Designing a nanobody against a Mycolicibacter helix-turn-helix protein

This site asks a nanobody to cover greasy and aromatic side chains on a set of helices while also satisfying the polar groups and loop backbone around them. The target is a sigma factor-like helix-turn-helix DNA-binding protein from Mycolicibacter, possibly a single domain of it. All structures and binding verdicts here come from computation, not from experiment.

Target sequence: MTTDDQARLRFDSASSALHRDLTPNRTTVAAALAQLSAEHRTLLHRAYYYGWSTEQIAVDLEIAEGSVKTQLHYALRTLQQTLRDMGPVP

Starting nanobody: QVQLVESGGGLVQPGGSLRLSCAASRSLDDVIVMGWYRQAPGKERESVASHMILGPTEYADSVKGRFTISRDNAKNTVYLQMNSLKPEDTAVYYCTTRYLGVGEDSWGQGTQVTVSS

Computed backbone of the complex, before any changes:
Amino acid sequence: MTTDDQARLRFDSASSALHRDLTPNRTTVAAALAQLSAEHRTLLHRAYYYGWSTEQIAVDLEIAEGSVKTQLHYALRTLQQTLRDMGPVP
Amino acid sequence: QVQLVESGGGLVQPGGSLRLSCAASRSLDDVIVMGWYRQAPGKERESVASHMILGPTEYADSVKGRFTISRDNAKNTVYLQMNSLKPEDTAVYYCTTRYLGVGEDSWGQGTQVTVSS
């Protein structure tokens, strides 16, 4: 149900003018983050808002750095897809 | 580990415009922060424009309304459009990026902007 025509409605987000708004709506970003697993949200929060390296995150969460790298890439791709599926933001 | 090459600087009269370009050697798909800093002789380096890809864009008060940061992912390039230039904008301008999970910023070698009659 959720993977449907909304993916098509973001058709013009990628094809919009080259210099369109660089900043997503805060409400839209928050909604997309809420759809991630708690683990992925934590990883993105550390990497994105704290600006931590994968090594710092690995030490903090006591997991292998390779696992952090893999999960961060997956979390970021998932977030980006969710944002595209939600369509353009005013 | 990413190379950033700035261009577009030069000498311009007050009131003029310049657009700085920053070509990145790596795709911008994983960038989380991009920005421009400047340093005038004898002064500390200061942030001019900072953009969090999934967050806010912030400008120094001294450049608000005159400068605009932007990007073109297809060209792996970050831009700074500078309008209504003033002599106090004279500085070396540096492009910066931070990629997801790297933990530190990458910096270009800078491009000189000189605003003078």

Numbering runs sequentially along each chain, without an antibody scheme. In the starting model, binder Ile32 in CDR1 and residues 52 to 54 in CDR2 gather around target Tyr48, while CDR3 reaches neighbouring helix and loop residues. Each round makes substitutions in the parent sequence, the best nanobody so far, and is judged against it.

Round 1 changes Met52 to Pro and Ile53 to Phe in CDR2, and the pair is expected to enhance affinity. Met52 lies against target Tyr48 and Tyr49, whereas proline only grazes Tyr48. Position 53 trades a backbone hydrogen bond to Tyr48 for contact with target Leu76 and Gln80. The ring may bury more helix surface and proline may stiffen the loop, but their contributions cannot be separated. Both enter the parent sequence.

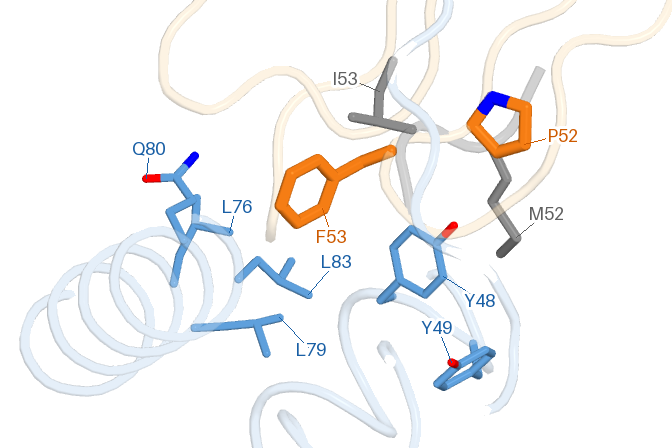
Met52 to Pro and Ile53 to Phe near target Tyr48, Tyr49, Leu76 and Gln80, with old side chains gray, new ones orange and target residues blue. Throughout, dashed lines are the polar contacts of just the one model drawn; the description keeps to bonds found in a majority of the models.

Round 2 combines Asp30 to Thr in CDR1 with Gly101 to Glu in CDR3, making the nanobody far less likely to bind, by the model. In the parent, Asp30 rests on target Leu76, and Gly101 hydrogen bonds with target Thr54, backbone to backbone. The variant cannot be placed reliably, and either substitution could be responsible.

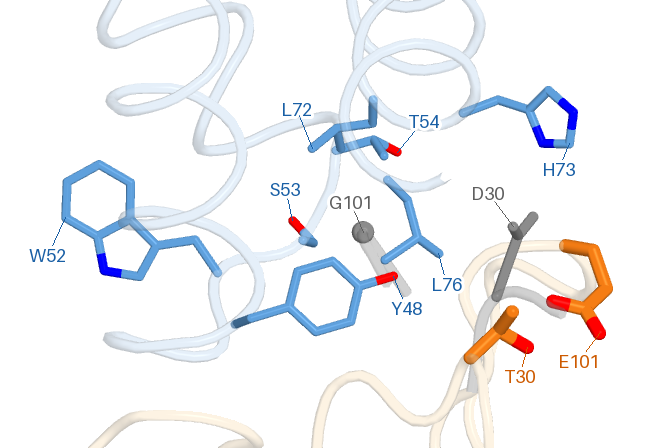
Asp30 to Thr and Gly101 to Glu, with target Thr54, His73 and Leu76.

In round 3, Ile32 to Val in CDR1 and Gly103 to Arg in CDR3 are expected to reduce affinity sharply. Ile32 leans on target Tyr48, and Gly103 skims the target loop from Gly51 to Ser53. Valine may fall short, or arginine may crowd that loop, but no dependable complex emerges to tell.

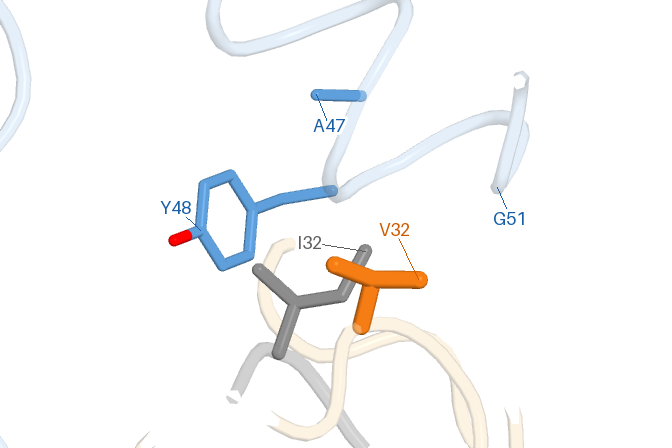
Ile32 to Val beside target Ala47, Tyr48 and Gly51.

Round 4, Leu54 to Val with Gly55 to Tyr in CDR2, is expected to give a much weaker binder. Leu54 nestles among target Val29, Tyr48 and Leu79 and hydrogen bonds to Tyr48 through its backbone, while the Gly55 backbone bonds to target Thr23. The variant has no trustworthy binding position, so what becomes of these contacts is unknown.

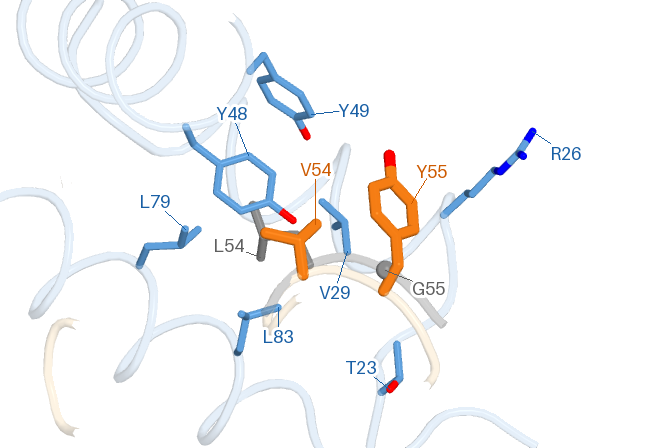
Leu54 to Val and Gly55 to Tyr, overlaid on the parent's pose near target Thr23, Val29, Tyr48 and Leu79.

Round 5 changes Leu100 to Ile in CDR3 and is expected to yield a stronger binder. Isoleucine keeps leucine's contacts with target Ala47, Leu72 and Leu76 but no longer reaches Leu44. Meanwhile binder Phe53 gains contact with target Tyr48 and Leu79, suggesting that the altered branching lets CDR2 seat more closely. Ile100 is carried forward.

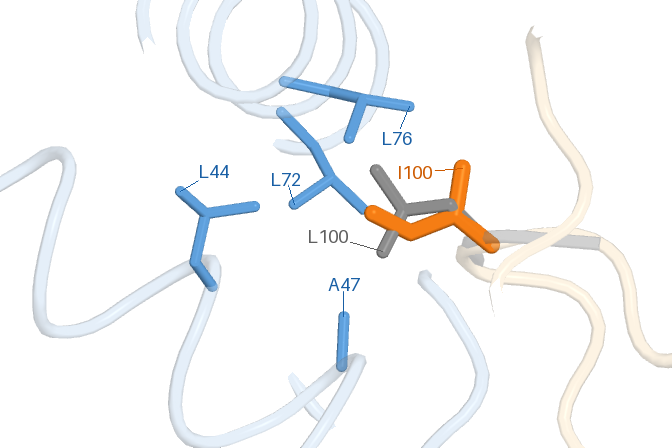
Leu100 to Ile among target Leu44, Ala47, Leu72 and Leu76, with the old binder overlaid on the new pose.

With Asp29 to Trp in CDR1, round 6 is much less likely to bind, by the model. Asp29 makes a backbone hydrogen bond to target Gln80, and the variant has no reliable docked structure. A bulky indole may fit poorly at this polar edge.

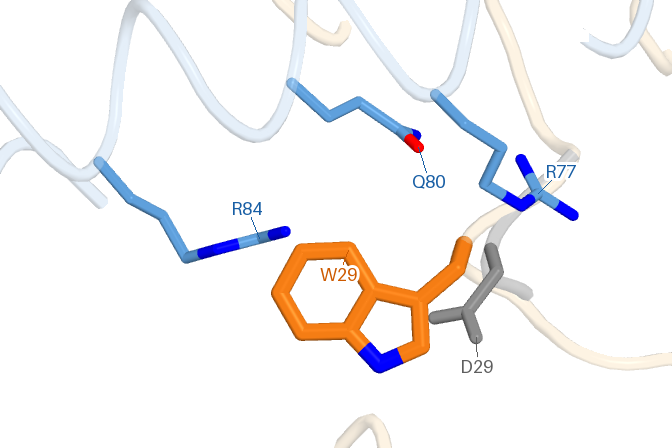
Asp29 to Trp, overlaid on the parent's pose near target Arg77, Gln80 and Arg84.

Round 7, Thr96 to Ile at the base of CDR3, is expected to leave affinity about the same. The nanobody shifts, but neither side chain keeps a lasting hold on the target, so the added hydrophobicity probably has nothing to bury. The parent sequence stands.

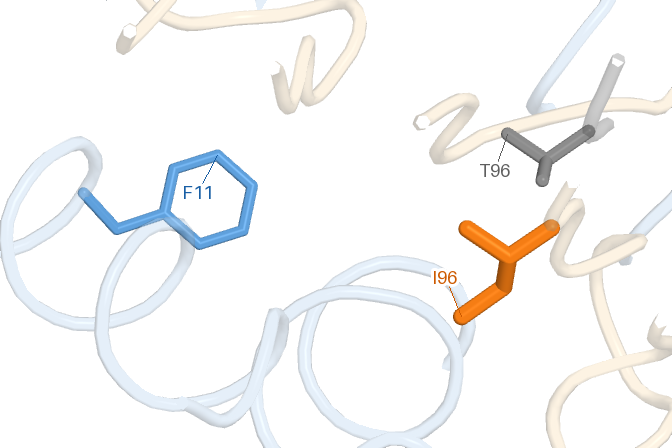
Thr96 to Ile, with target Phe11.

Round 8 tries Thr96 to Asn and is about as likely to bind as the parent, by the model. Asparagine also finds no consistent partner, and as the nanobody moves, its Phe53 leaves target Tyr48. The position seems indifferent to these changes in polarity, and threonine stays.

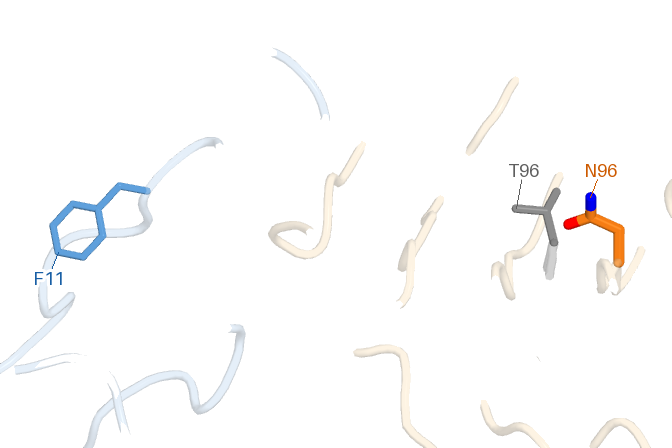
Thr96 to Asn, with target Phe11.

Round 9 makes Leu54 to Val alone, which is expected to reduce affinity greatly. The residue abandons target Val29, Tyr48 and Leu79, along with its backbone hydrogen bond, and meets target Leu18 in a shifted pose. Binder Phe53 also loses Tyr48. Valine is probably too short to fill leucine's place, and this substitution would suffice to account for round 4.

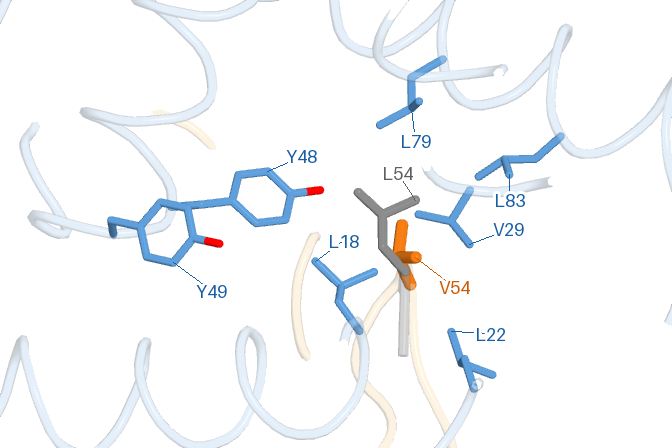
Leu54 to Val, with target Leu18, Val29, Tyr48 and Leu79.

In round 10, Asp30 to Phe and Leu54 to Met are expected to make a far weaker binder. Asp30, which now forms a salt bridge with target Arg77, gives way to a ring lying on target His73 and Leu76. As the pose moves, methionine keeps target Val29 but exchanges Tyr48 and Leu79 for Phe11 and Leu33. The new nonpolar contacts apparently do not repay the losses, though neither substitution is isolated.

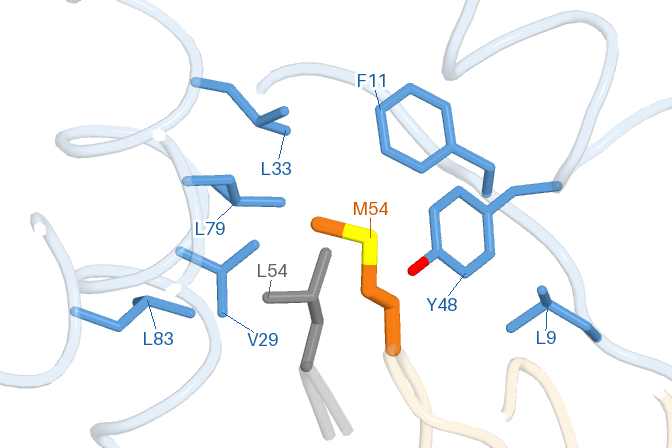
Leu54 to Met, with target Phe11, Val29, Leu33, Tyr48 and Leu79.

Round 11 pairs Asp29 to Ser in CDR1 with Ser50 to Gln in CDR2, and predicted affinity is essentially unchanged. In a shifted pose, Ser29 retains the backbone bond to target Gln80 and hydrogen bonds to Arg77, while position 50 loses its faint touch on target Phe11. A small polar residue seems adequate at 29, even without charge. Neither substitution is kept.

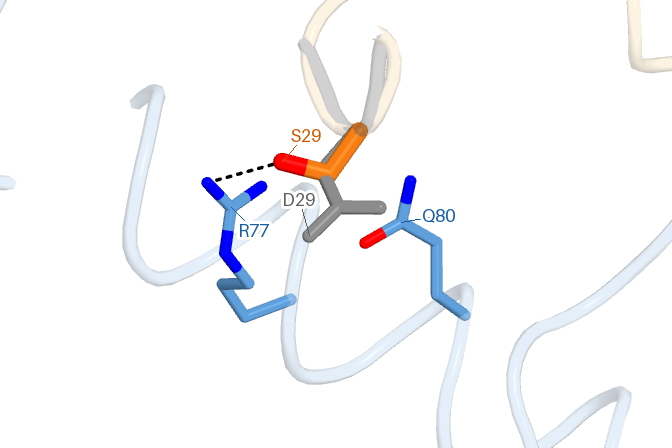
Asp29 to Ser beside target Arg77 and Gln80, with the old binder overlaid on the new pose.

Round 12, Gly55 to Glu in CDR2, is more likely to bind, by the model. Glycine only brushes target Thr23 and Tyr48 in the current parent, whereas Glu55 makes a backbone hydrogen bond to Thr23. No salt bridge appears, so the benefit may come from steadying the loop in a shape that glycine holds only some of the time. Glu55 joins the parent sequence.

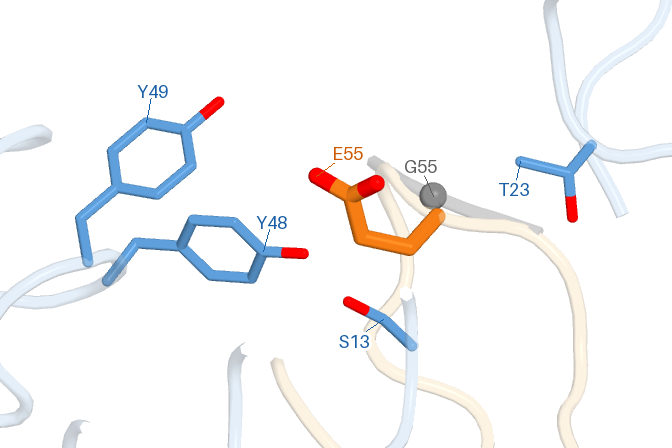
Gly55 to Glu near target Ser13, Thr23, Tyr48 and Tyr49.

Round 13 changes Gly101 to Asp and is expected to reduce affinity. The backbone pairing with target Thr54 is replaced by contact with target Lys69, and the nanobody moves. Binder Ile32 gains target Leu76 and binder Arg98 bonds to the backbone of target Gly51, but Ile100 loses target Ala47. A side chain at 101 probably keeps the two backbones apart.

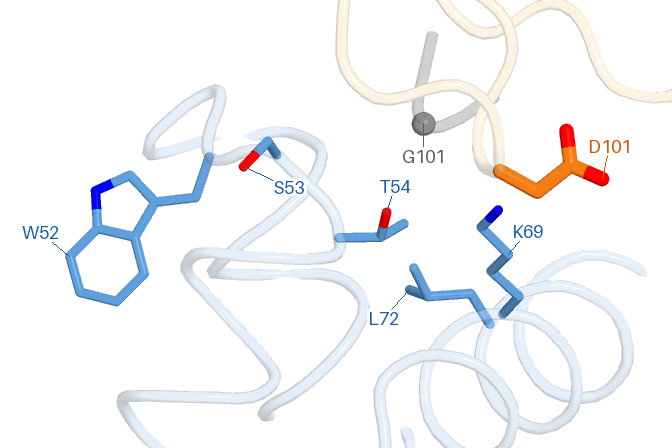
Gly101 to Asp, with target Ser53, Thr54, Lys69 and Leu72.

For round 14, Pro56 to Arg in CDR2, the expected affinity is similar to the parent's. Proline lightly touches target Asp21 and Thr23. After a shift, arginine merely grazes Thr23 and forms no salt bridge with Asp21, so its charge seems to go unused. Proline remains.

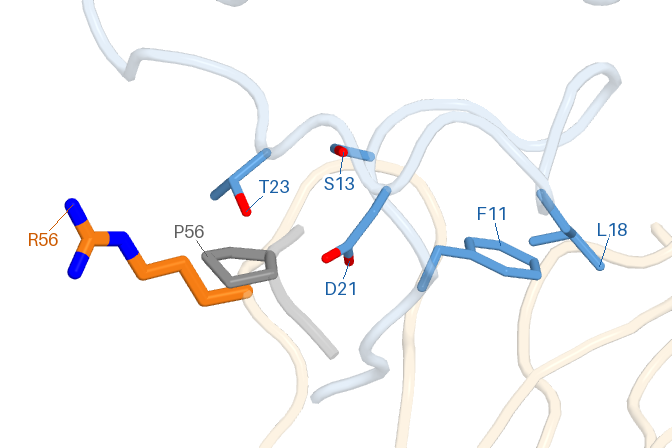
Pro56 to Arg near target Leu18, Asp21 and Thr23.

Round 15 brings Ser50 to Thr and Leu54 to Phe, which are expected to weaken binding greatly. Neither residue at 50 engages the target consistently, and Phe54 keeps leucine's contacts. However, the pose shifts: binder Asp29 loses a backbone bond to target Arg77, binder His51 its bond to target Thr23, and binder Pro52 its contact with target Tyr48. The larger ring may push its neighbours away, although Thr50 could contribute.

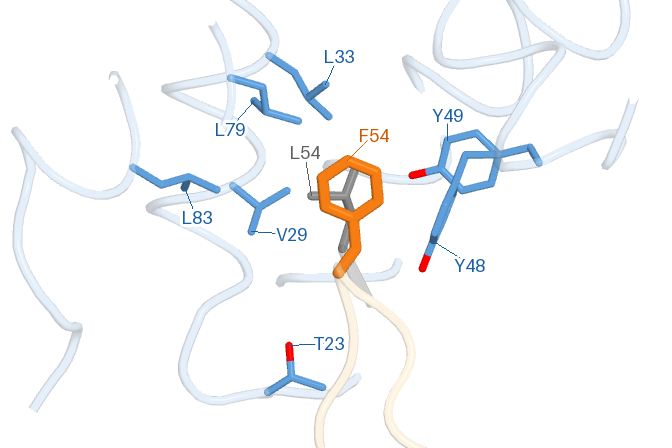
Leu54 to Phe among target Val29, Leu33, Tyr48 and Leu79.

Gly101 to Ser, in round 16, is expected to be a much weaker binder. Like aspartate, serine gives up target Thr54 for Lys69 as the nanobody shifts, and binder Glu55 also loses its bond to target Thr23. Even a small side chain seems unwelcome here. Aspartate may suffer less because its charge complements the lysine.

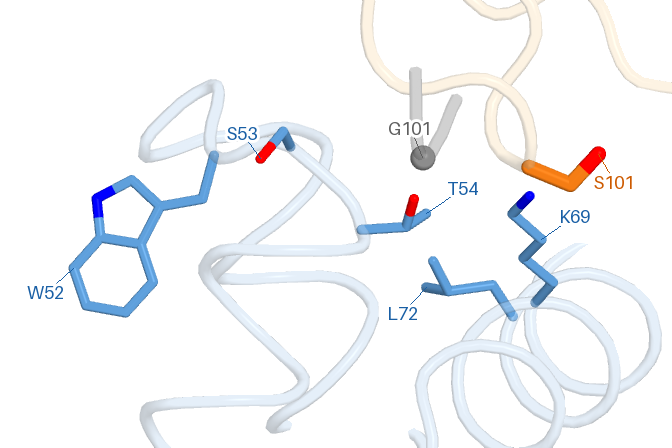
Gly101 to Ser, with target Ser53, Thr54, Lys69 and Leu72.

Round 17 changes Glu58 to Thr in CDR2, with little change expected in affinity. Glutamate has only marginal contact with target Arg10, and threonine has no regular partner in the shifted pose. The charge appears to contribute little, and the parent sequence is retained.

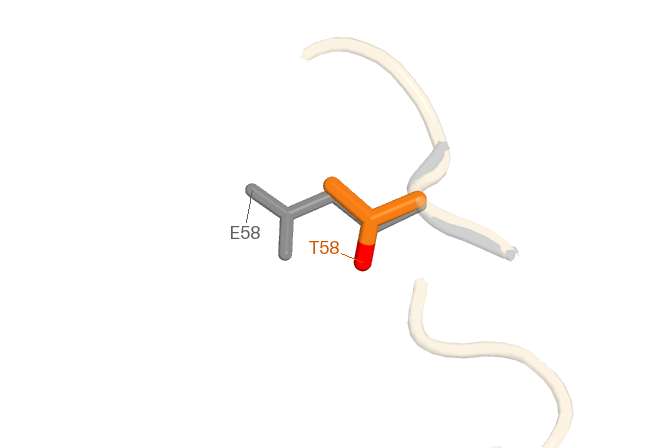
Glu58 to Thr, with the old binder overlaid on the new pose and no target residue near enough to draw.

Round 18, Pro52 to Leu, is far less likely to bind, by the model. Both residues lie against target Tyr48, but the nanobody shifts and its Asp29 loses the backbone bond to target Arg77. The local contacts do not explain so large a drop. Proline may matter through its restraint on the shape of CDR2.

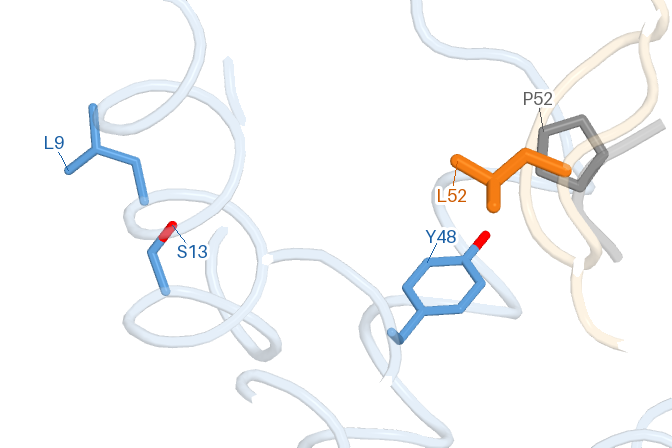
Pro52 to Leu, with target Leu9, Ser13 and Tyr48.

The best design is the one from round 12, carrying Met52 to Pro, Ile53 to Phe, Gly55 to Glu and Leu100 to Ile. It is expected to be a much stronger binder than the starting nanobody, and its interface is predicted with confidence.

Final nanobody: QVQLVESGGGLVQPGGSLRLSCAASRSLDDVIVMGWYRQAPGKERESVASHPFLEPTEYADSVKGRFTISRDNAKNTVYLQMNSLKPEDTAVYYCTTRYIGVGEDSWGQGTQVTVSS

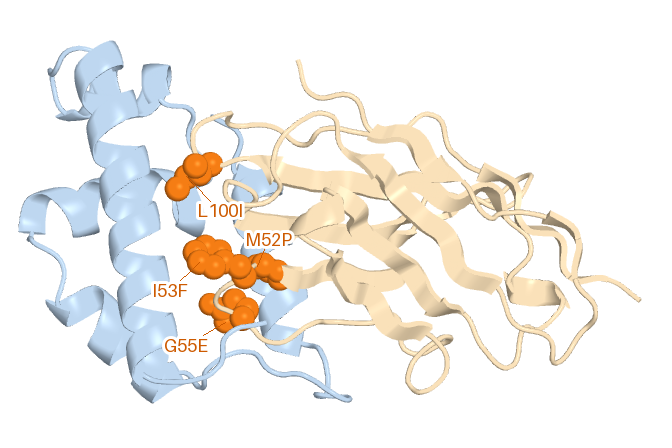
The whole final complex, with the target pale blue, the binder pale orange and side chains that differ from the start as orange spheres.

The predictions favor a closely fitted hydrophobic core, with binder Ile32, Pro52, Phe53 and Leu54 surrounding target Tyr48. They favor proline at 52, an aromatic ring at 53 reaching target Leu76 and Leu79, and leucine at 54 against target Val29 and Leu79. Isoleucine is preferred over leucine at 100, where it covers target Ala47, Leu72 and Leu76.

Around that core, the modelled interface relies on polar contacts, many through the backbone. It favors glycine at binder 101 to pair with target Thr54, and glutamate over glycine at 55, which joins binder His51 in bonding to target Thr23, while binder Thr57 bonds to target Asp21. A small polar residue at 29 and aspartate at 30 suit the edge formed by target Arg77 and Gln80, though 30 is never varied alone. The substitutions tried at 56, 58 and 96 offer no predicted gain. The predictions argue against tryptophan at 29, leucine at 52, a side chain at 101 and replacing Leu54, with the clearest evidence there against valine.